User: Which surface of the target, a quinol monooxygenase from Nitrobacteraceae, does this nanobody cover?

Target: MIYVVATLSVKPEARAELMEAAKACIAETRKEAGNIAYDLHESVTDPTRMVFVEQWENAEALVPHRTQEHMKTFGRVAVKCFSAPPKIEIITPADVVVR

Starting nanobody: EVQLVESGGGLVQPGRSLTLSCAASGFTIEGEVMTWYRQAPGKQRELVAFILFDEIFYADSVKGRFTISRDNAKNSIYLQMNSLRPEDTALYYCAAIVSGLVEPTSNNVYWGQGTQVTVSS

The predicted pose of the binder on its target:
């Protein structure tokens, strides 16, 4: 089980467009095999920062995810909205405790 | 093993052109963010361009002069640099954000060793 944190740097004027495009991408990604969780979050203190927080069964599930049509569709909108390349962190937890 | 190998740097006169190459191994570049960065002596590393699928971003300083491209069959990206200026003098790095099938690292960003571009008369 892995977590992915993708931090986006978004032009202020493009926030609404990015968030709208992300909705379809989120819905389709949640149908993919091996996806456990997938959602886009806004920073409450920095309006240019948005973060995907994702959970996947394993790293192998990410390989087909990268080339899905909903990912290409999102990318076509998102890259125009970015001010920098996304930072993507793939995290293998040592332990996860749910309370 | 993920590797990125840049090539094509050199010494050129102002106004001339160079093409940089970045050959990737250990992963397939399609669907990954592929980026060119540069760093001049005593300066911070700066973004030049990145490509994701068919979408391209350029830094303002190079827009209209530089072109990034991708060749999936050769698993490579390129940077065509036209109308070179002395301020383009830098070490140019290819970088990749690699997802899936890679060792667990906190950033998953891989860097080449860089290729030097020197623009002087």
């Amino acid at each position: 089980m892995i977590y992915v944190v993708a931090t986006l740097s978004v032009k202020p004027e493009a926030r609404a467009e990015l968030m709208e495009a992300a909705k379809a991408c989120i819905a389709e990604t949640r149908k993919e095999a091996g996806n456990i969780a997938y959602d886009l979050h806004e920073s409450v203190t920095d309006p240019t920062r948005m973060v995907f927080v994702e959970q996947w069964e394993n790293a192998e599930a990410l390989v087909p995810h990268r080339t899905q049509e909903h990912m290409k569709t999102f990318g076509r909108v998102a890259v125009k909205c970015f001010s920098a390349p996304p930072k993507i962190e793939i995290i293998t937890p040592a332990d996860v405790v749910v309370r | 093993e993920v590797q990125l190998v840049e090539s094509g740097g050199g010494l050129v006169q102002p106004g001339r052109s160079l093409t940089l190459s970045c050959a990737a191994s250990g992963f397939t570049i399609e669907g990954e963010v592929m980026t060119w960065y540069r760093q001049a002596p005593g300066k911070q590393r700066e973004l030049v361009a990145f490509i994701l699928f068919d979408e391209i971003f350029y830094a303002d300083s190079v827009k209209g002069r530089f072109t990034i491209s991708r060749d999936n069959a050769k698993n490579s990206i390129y940077l065509q640099m036209n109308s070179l200026r002395p301020e383009d003098t830098a070490l140019y790095y290819c970088a990749a954000i690699v997802s899936g099938l890679v060792e667990p690292t906190s950033n998953n960003v891989y860097w080449g060793q860089g290729t030097q571009v020197t623009v002087s008369s």

Model: It covers a helical stretch in the target's C-terminal half, along with the loop and strand that follow. All structures and outcomes here come from computation, not from measurement. Residues are numbered sequentially along each chain, without an antibody numbering scheme.

User: The first step is S99T, in the binder's CDR3, where Ser99 only grazes target Leu62, Arg66 and Ile90. Would it help or hurt the interaction?

Model: Help, according to the prediction, so it becomes the current lead. Thr99 rests against Ile88 and Ile90 on the target's strand, and binder Val102 gains contact with target Glu60. The added methyl group probably suits those hydrophobic isoleucines.

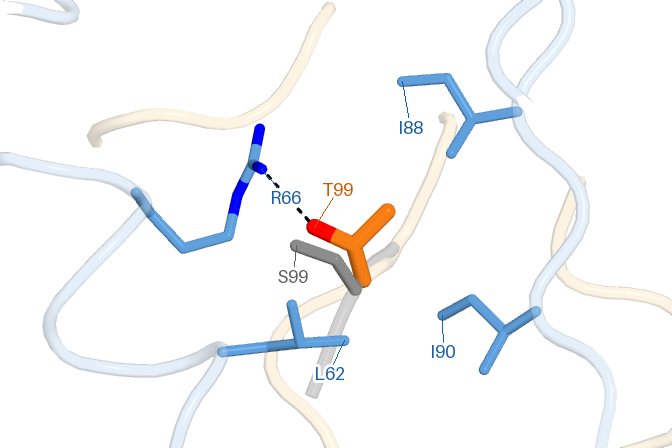
S99T beside target Leu62, Arg66, Ile88 and Ile90, with the old side chain gray, the new one orange and target residues blue. Throughout, dashed lines are the polar contacts of just the one model drawn; the description keeps to bonds found in a majority of the models.

User: Binder Pro104, also in CDR3, lies against target Ala59 and Ile90. Can you tell me whether P104I damages the interface?

Model: No, predicted binding holds, and the current lead stays as it is. Isoleucine meets the same residues, which suggests that proline's rigid ring is not essential here.

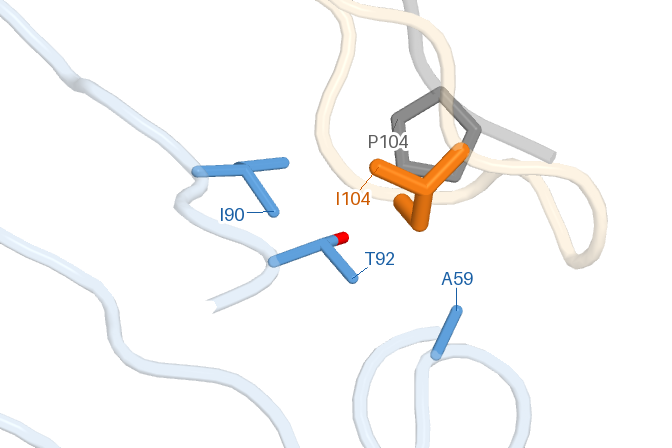
P104I with target Ala59, Ile90 and Thr92.

User: In CDR2, Phe50 sits against target Val79, Phe82, Ala84 and Pro85. Briefly: F50Y and binding?

Model: It is predicted to impair it severely, so Phe50 stays. The variant cannot be placed reliably on the target, leaving no new contacts to read. A plausible cause is that tyrosine brings a hydroxyl into a snug, nonpolar patch with no good hydrogen-bond partner.

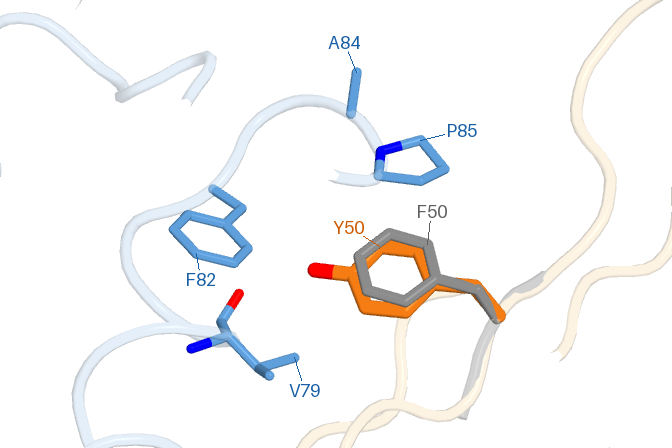
F50Y laid onto the earlier design's pose, with target Val79, Phe82, Ala84 and Pro85.

User: Phe57 in CDR2 touches target Ser83. If F57L were adopted, would it be worth keeping for binding purposes?

Model: Not especially; computed binding barely changes, and it is not kept. Leu57 reaches target Phe82, Ser83 and Ala84, but binder Glu30 loses target Thr67 and binder Phe50 loses Ala84. The gains and losses may cancel.

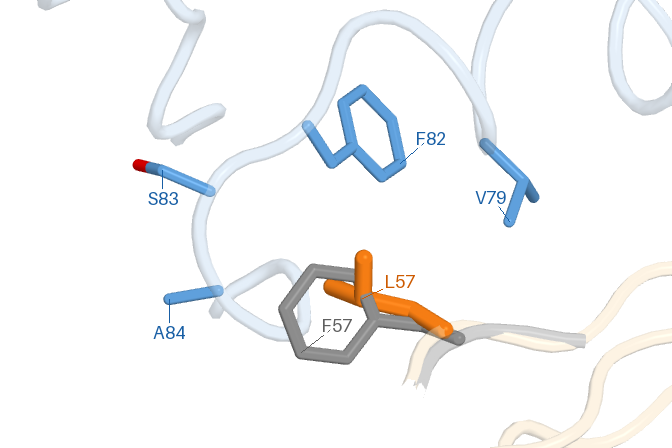
F57L with target Val79, Phe82, Ser83 and Ala84.

User: Val102 in CDR3 leans on target Glu60. Weaker or stronger: the binder with V102T?

Model: Neither, as modelled, so valine remains. Threonine has nearly the same shape and keeps the Glu60 contact, with no apparent benefit from its hydroxyl.

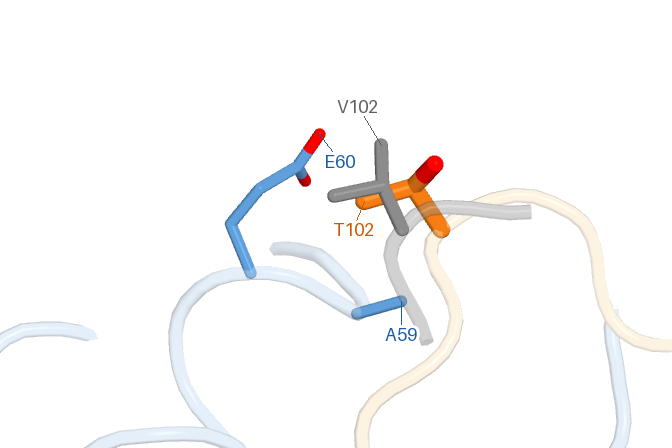
V102T with target Ala59 and Glu60.

User: Glu30 in CDR1 contacts target Thr67. Would E30N help or hurt the interaction?

Model: Neither, really, in the prediction, and the current lead keeps Glu30. The shorter asparagine only brushes Thr67, so that contact seems to contribute little.

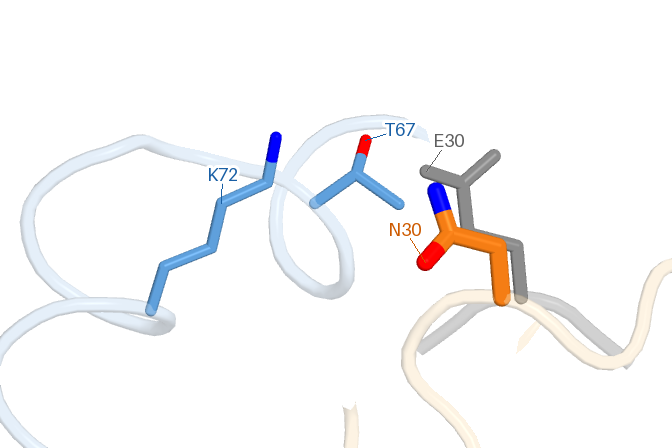
E30N with target Thr67 and Lys72.

User: Phe53 in CDR2 rests on Thr67 and Lys72 in the target's helical stretch. Would you be able to tell me whether F53Q damages the interface?

Model: Yes, binding is expected to suffer badly, and the replacement is dropped. No dependable bound arrangement emerges. Flexible, polar glutamine probably cannot stand in for a flat ring lying against the threonine and the lysine's hydrocarbon stem.

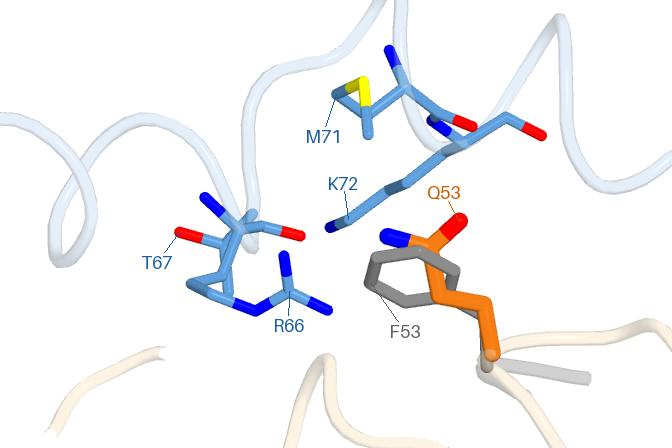
F53Q laid onto the earlier design's pose, with target Arg66, Thr67, Met71 and Lys72.

User: Back to binder Val102 and its contact with target Glu60. Briefly: V102R and binding?

Model: No real predicted effect, so the current lead stands. Arg102 keeps the contact and adds a salt bridge to Glu60, while binder Glu30 loses target Thr67. The ion pair may only just repay the cost of shedding water and fixing a long side chain in place.

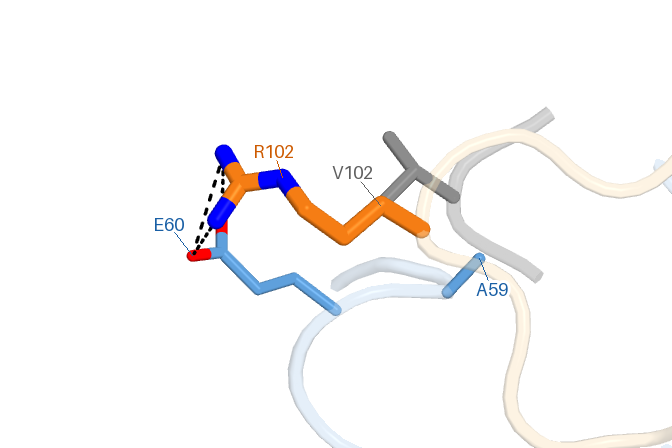
V102R with target Ala59 and Glu60.

User: Suppose F53D replaces the binder ring that meets target Thr67 and Lys72. Would it be worth keeping?

Model: No, modelled binding declines with it. The nanobody takes a different pose, in which Asp53 has no consistent partner on the target. A short, charged side chain presumably cannot supply the ring's broad surface, even with a lysine near the original site.

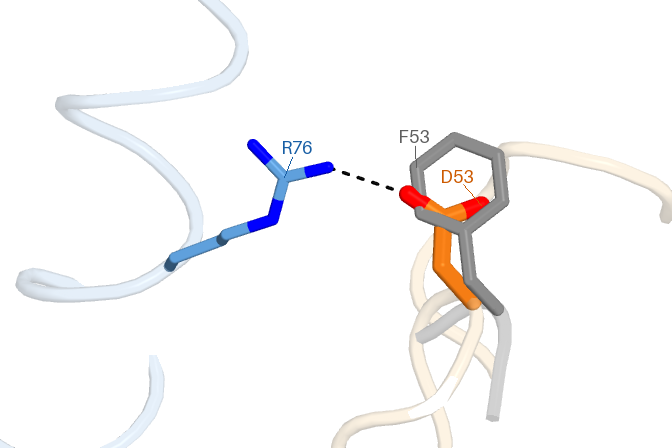
F53D with the old binder laid onto the new pose, showing target Arg76.

User: V102L changes the binder valine that touches target Glu60. Is the binder weaker or stronger with it?

Model: Neither, by the prediction, and it is not carried forward. Leucine also lies against Glu60. With polar, charged and hydrophobic replacements all faring alike, this position appears to matter little.

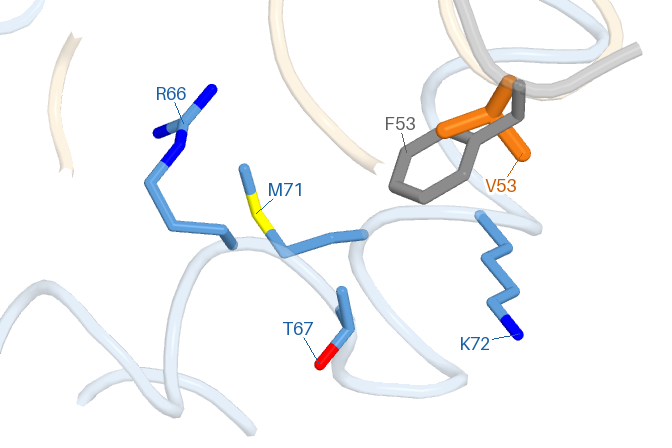
V102L with target Ala59, Glu60 and Val63.

User: I need to correct my order there: F53V comes before V102L, and it too changes the binder ring next to target Thr67 and Lys72. Weaker or stronger?

Model: Much weaker, as predicted against the same current lead, so Phe53 is retained. The variant finds no trustworthy position on the target. Valine is hydrophobic but short and branched, so greasiness alone seems insufficient here.

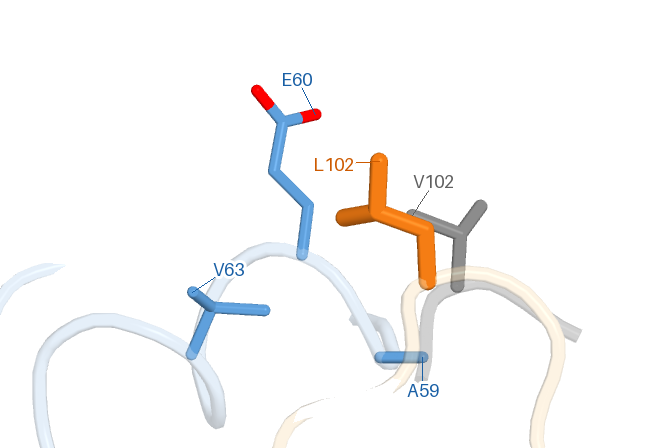
F53V laid onto the earlier design's pose, with target Arg66, Thr67, Met71 and Lys72.

User: Starting again from binder Phe53 against target Thr67 and Lys72, does F53Y damage the interface?

Model: No, binding is predicted to hold, though the current lead keeps phenylalanine. Tyr53 hydrogen-bonds to the backbone of target Arg66 and nestles against Arg66, Met71, Lys72 and Gly75. Taken together, the replacements here suggest that the aromatic ring is what counts. Unlike at binder position 50, a hydroxyl is tolerated, perhaps because it finds a partner.

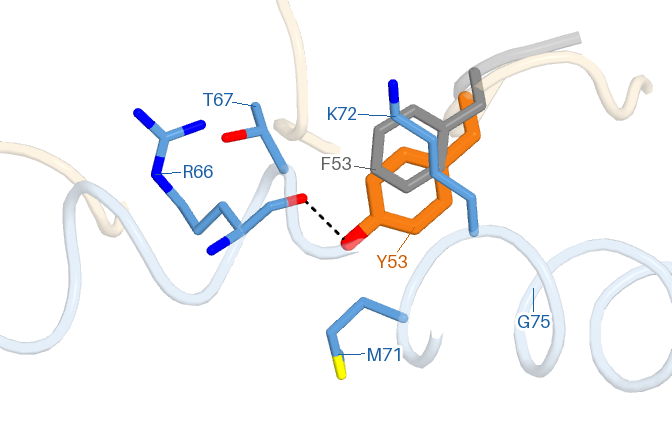
F53Y with target Arg66, Thr67, Met71, Lys72 and Gly75.

User: Ile56 in CDR2 makes only glancing contact with target Val79. Briefly: I56G and binding?

Model: It improves predicted binding greatly, and joins S99T in the current lead. Gly56 still hardly reaches Val79, but its neighbours shift. Binder Phe53 trades target Thr67 for Met71 and Gly75, and binder Glu55 trades target Arg76 for Lys80. Glycine allows backbone angles that isoleucine resists, so it may let CDR2 settle more comfortably along the helix.

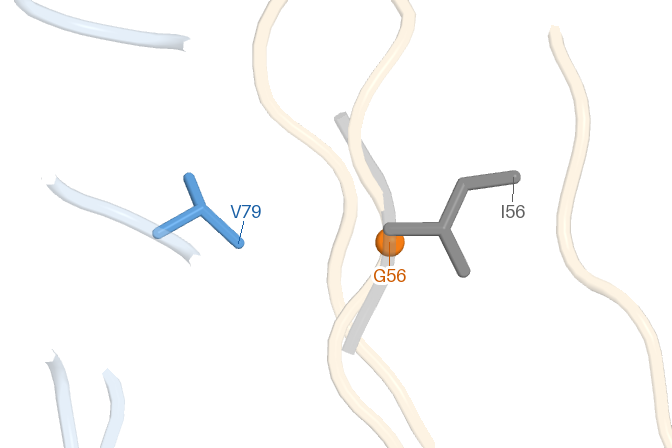
I56G with target Val79.

User: Gly31 in CDR1 skims target Arg66 and Thr67. If G31D were adopted, would it be worth keeping?

Model: No, computed binding declines sharply. Asp31 presses against both residues and forms a salt bridge with Arg66. However, binder Glu30 loses its contact with Thr67 and its salt bridge to target Lys72, and binder Glu32 no longer lies snugly against Arg66. An acid wedged between two glutamates may disturb the loop through crowding or repulsion, or the backbone may need glycine's freedom.

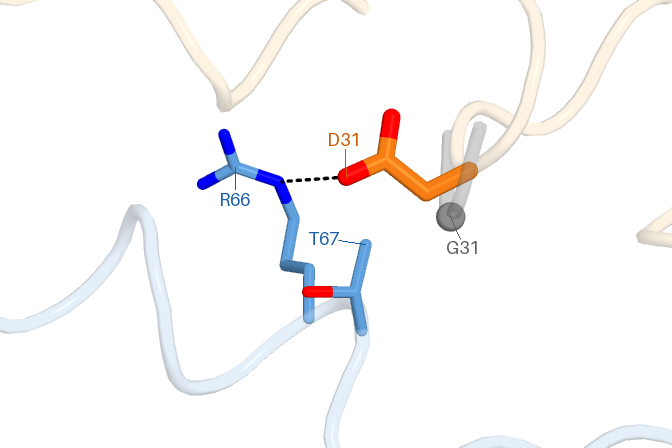
G31D with target Arg66 and Thr67.

User: Val33 in CDR1 touches Pro86 in the target's loop. Weaker or stronger: the binder with V33W?

Model: Stronger, in the prediction, and the replacement enters the current lead. Trp33 keeps Pro86 and extends to target Val79 and Phe82. Binder Thr35 gains target Pro85, binder Phe50 gains target Ser83, and binder Leu52 moves from target Val79 to Gly75. The large indole ring likely fills hydrophobic space between helix and loop that valine cannot reach.

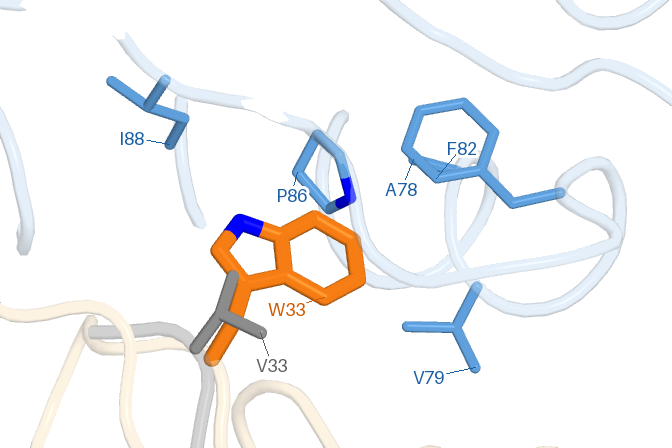
V33W with target Ala78, Val79, Phe82, Pro86 and Ile88.

User: Binder Phe50 now contacts target Val79, Phe82, Ser83, Ala84 and Pro85. Would F50L help or hurt the interaction?

Model: Hurt, and by a large predicted margin, so Phe50 stays. Leu50 retains only Pro85. Binder Thr35 loses that proline, although binder Leu52 regains target Val79. Since tyrosine also fares poorly, the site seems to need both the reach of a ring and a nonpolar tip.

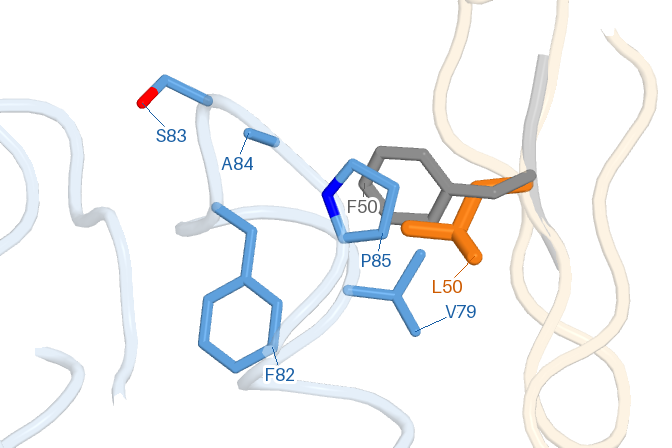
F50L with target Val79, Phe82, Ser83, Ala84 and Pro85.

User: Which design comes out best overall?

Model: The one carrying V33W+I56G+S99T. Its predicted binding is far better than the starting nanobody's, and its interface is modelled with confidence.

Its sequence: EVQLVESGGGLVQPGRSLTLSCAASGFTIEGEWMTWYRQAPGKQRELVAFILFDEGFYADSVKGRFTISRDNAKNSIYLQMNSLRPEDTALYYCAAIVTGLVEPTSNNVYWGQGTQVTVSS

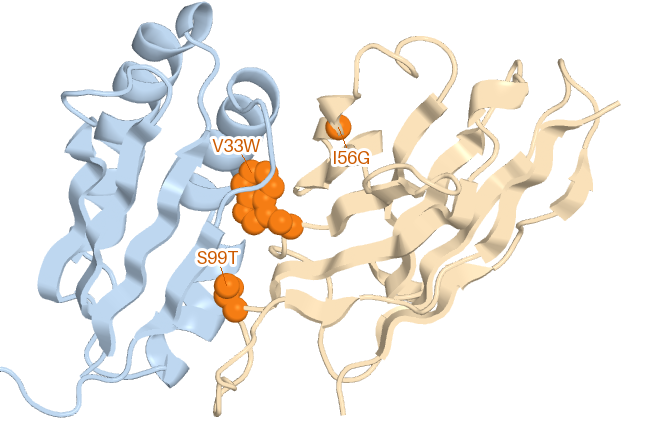
The whole final complex, target pale blue and binder pale orange, with side chains that differ from the start as orange spheres.

User: What does this target want from a binder?

Model: The predictions favor an aromatic core. Binder Phe50 and Trp33 cover the hydrophobic patch formed by target Val79, Phe82, Pro85 and Pro86, while phenylalanine or tyrosine at binder position 53 lies along target Met71, Lys72 and Gly75. They also favor threonine at binder position 99, against target Ile88 and Ile90, and glycine at 56, probably for the shape it permits in CDR2.

Around that core, binder Glu30, Glu32 and Asp54 pair with target Lys72, Arg66 and Arg76, respectively, though an extra salt bridge is no guarantee of a predicted gain. Binder positions 30, 57, 102 and 104 tolerate the replacements tried. What the predictions disfavor is a nonaromatic side chain at 53, tyrosine or leucine at 50, and aspartate in place of Gly31.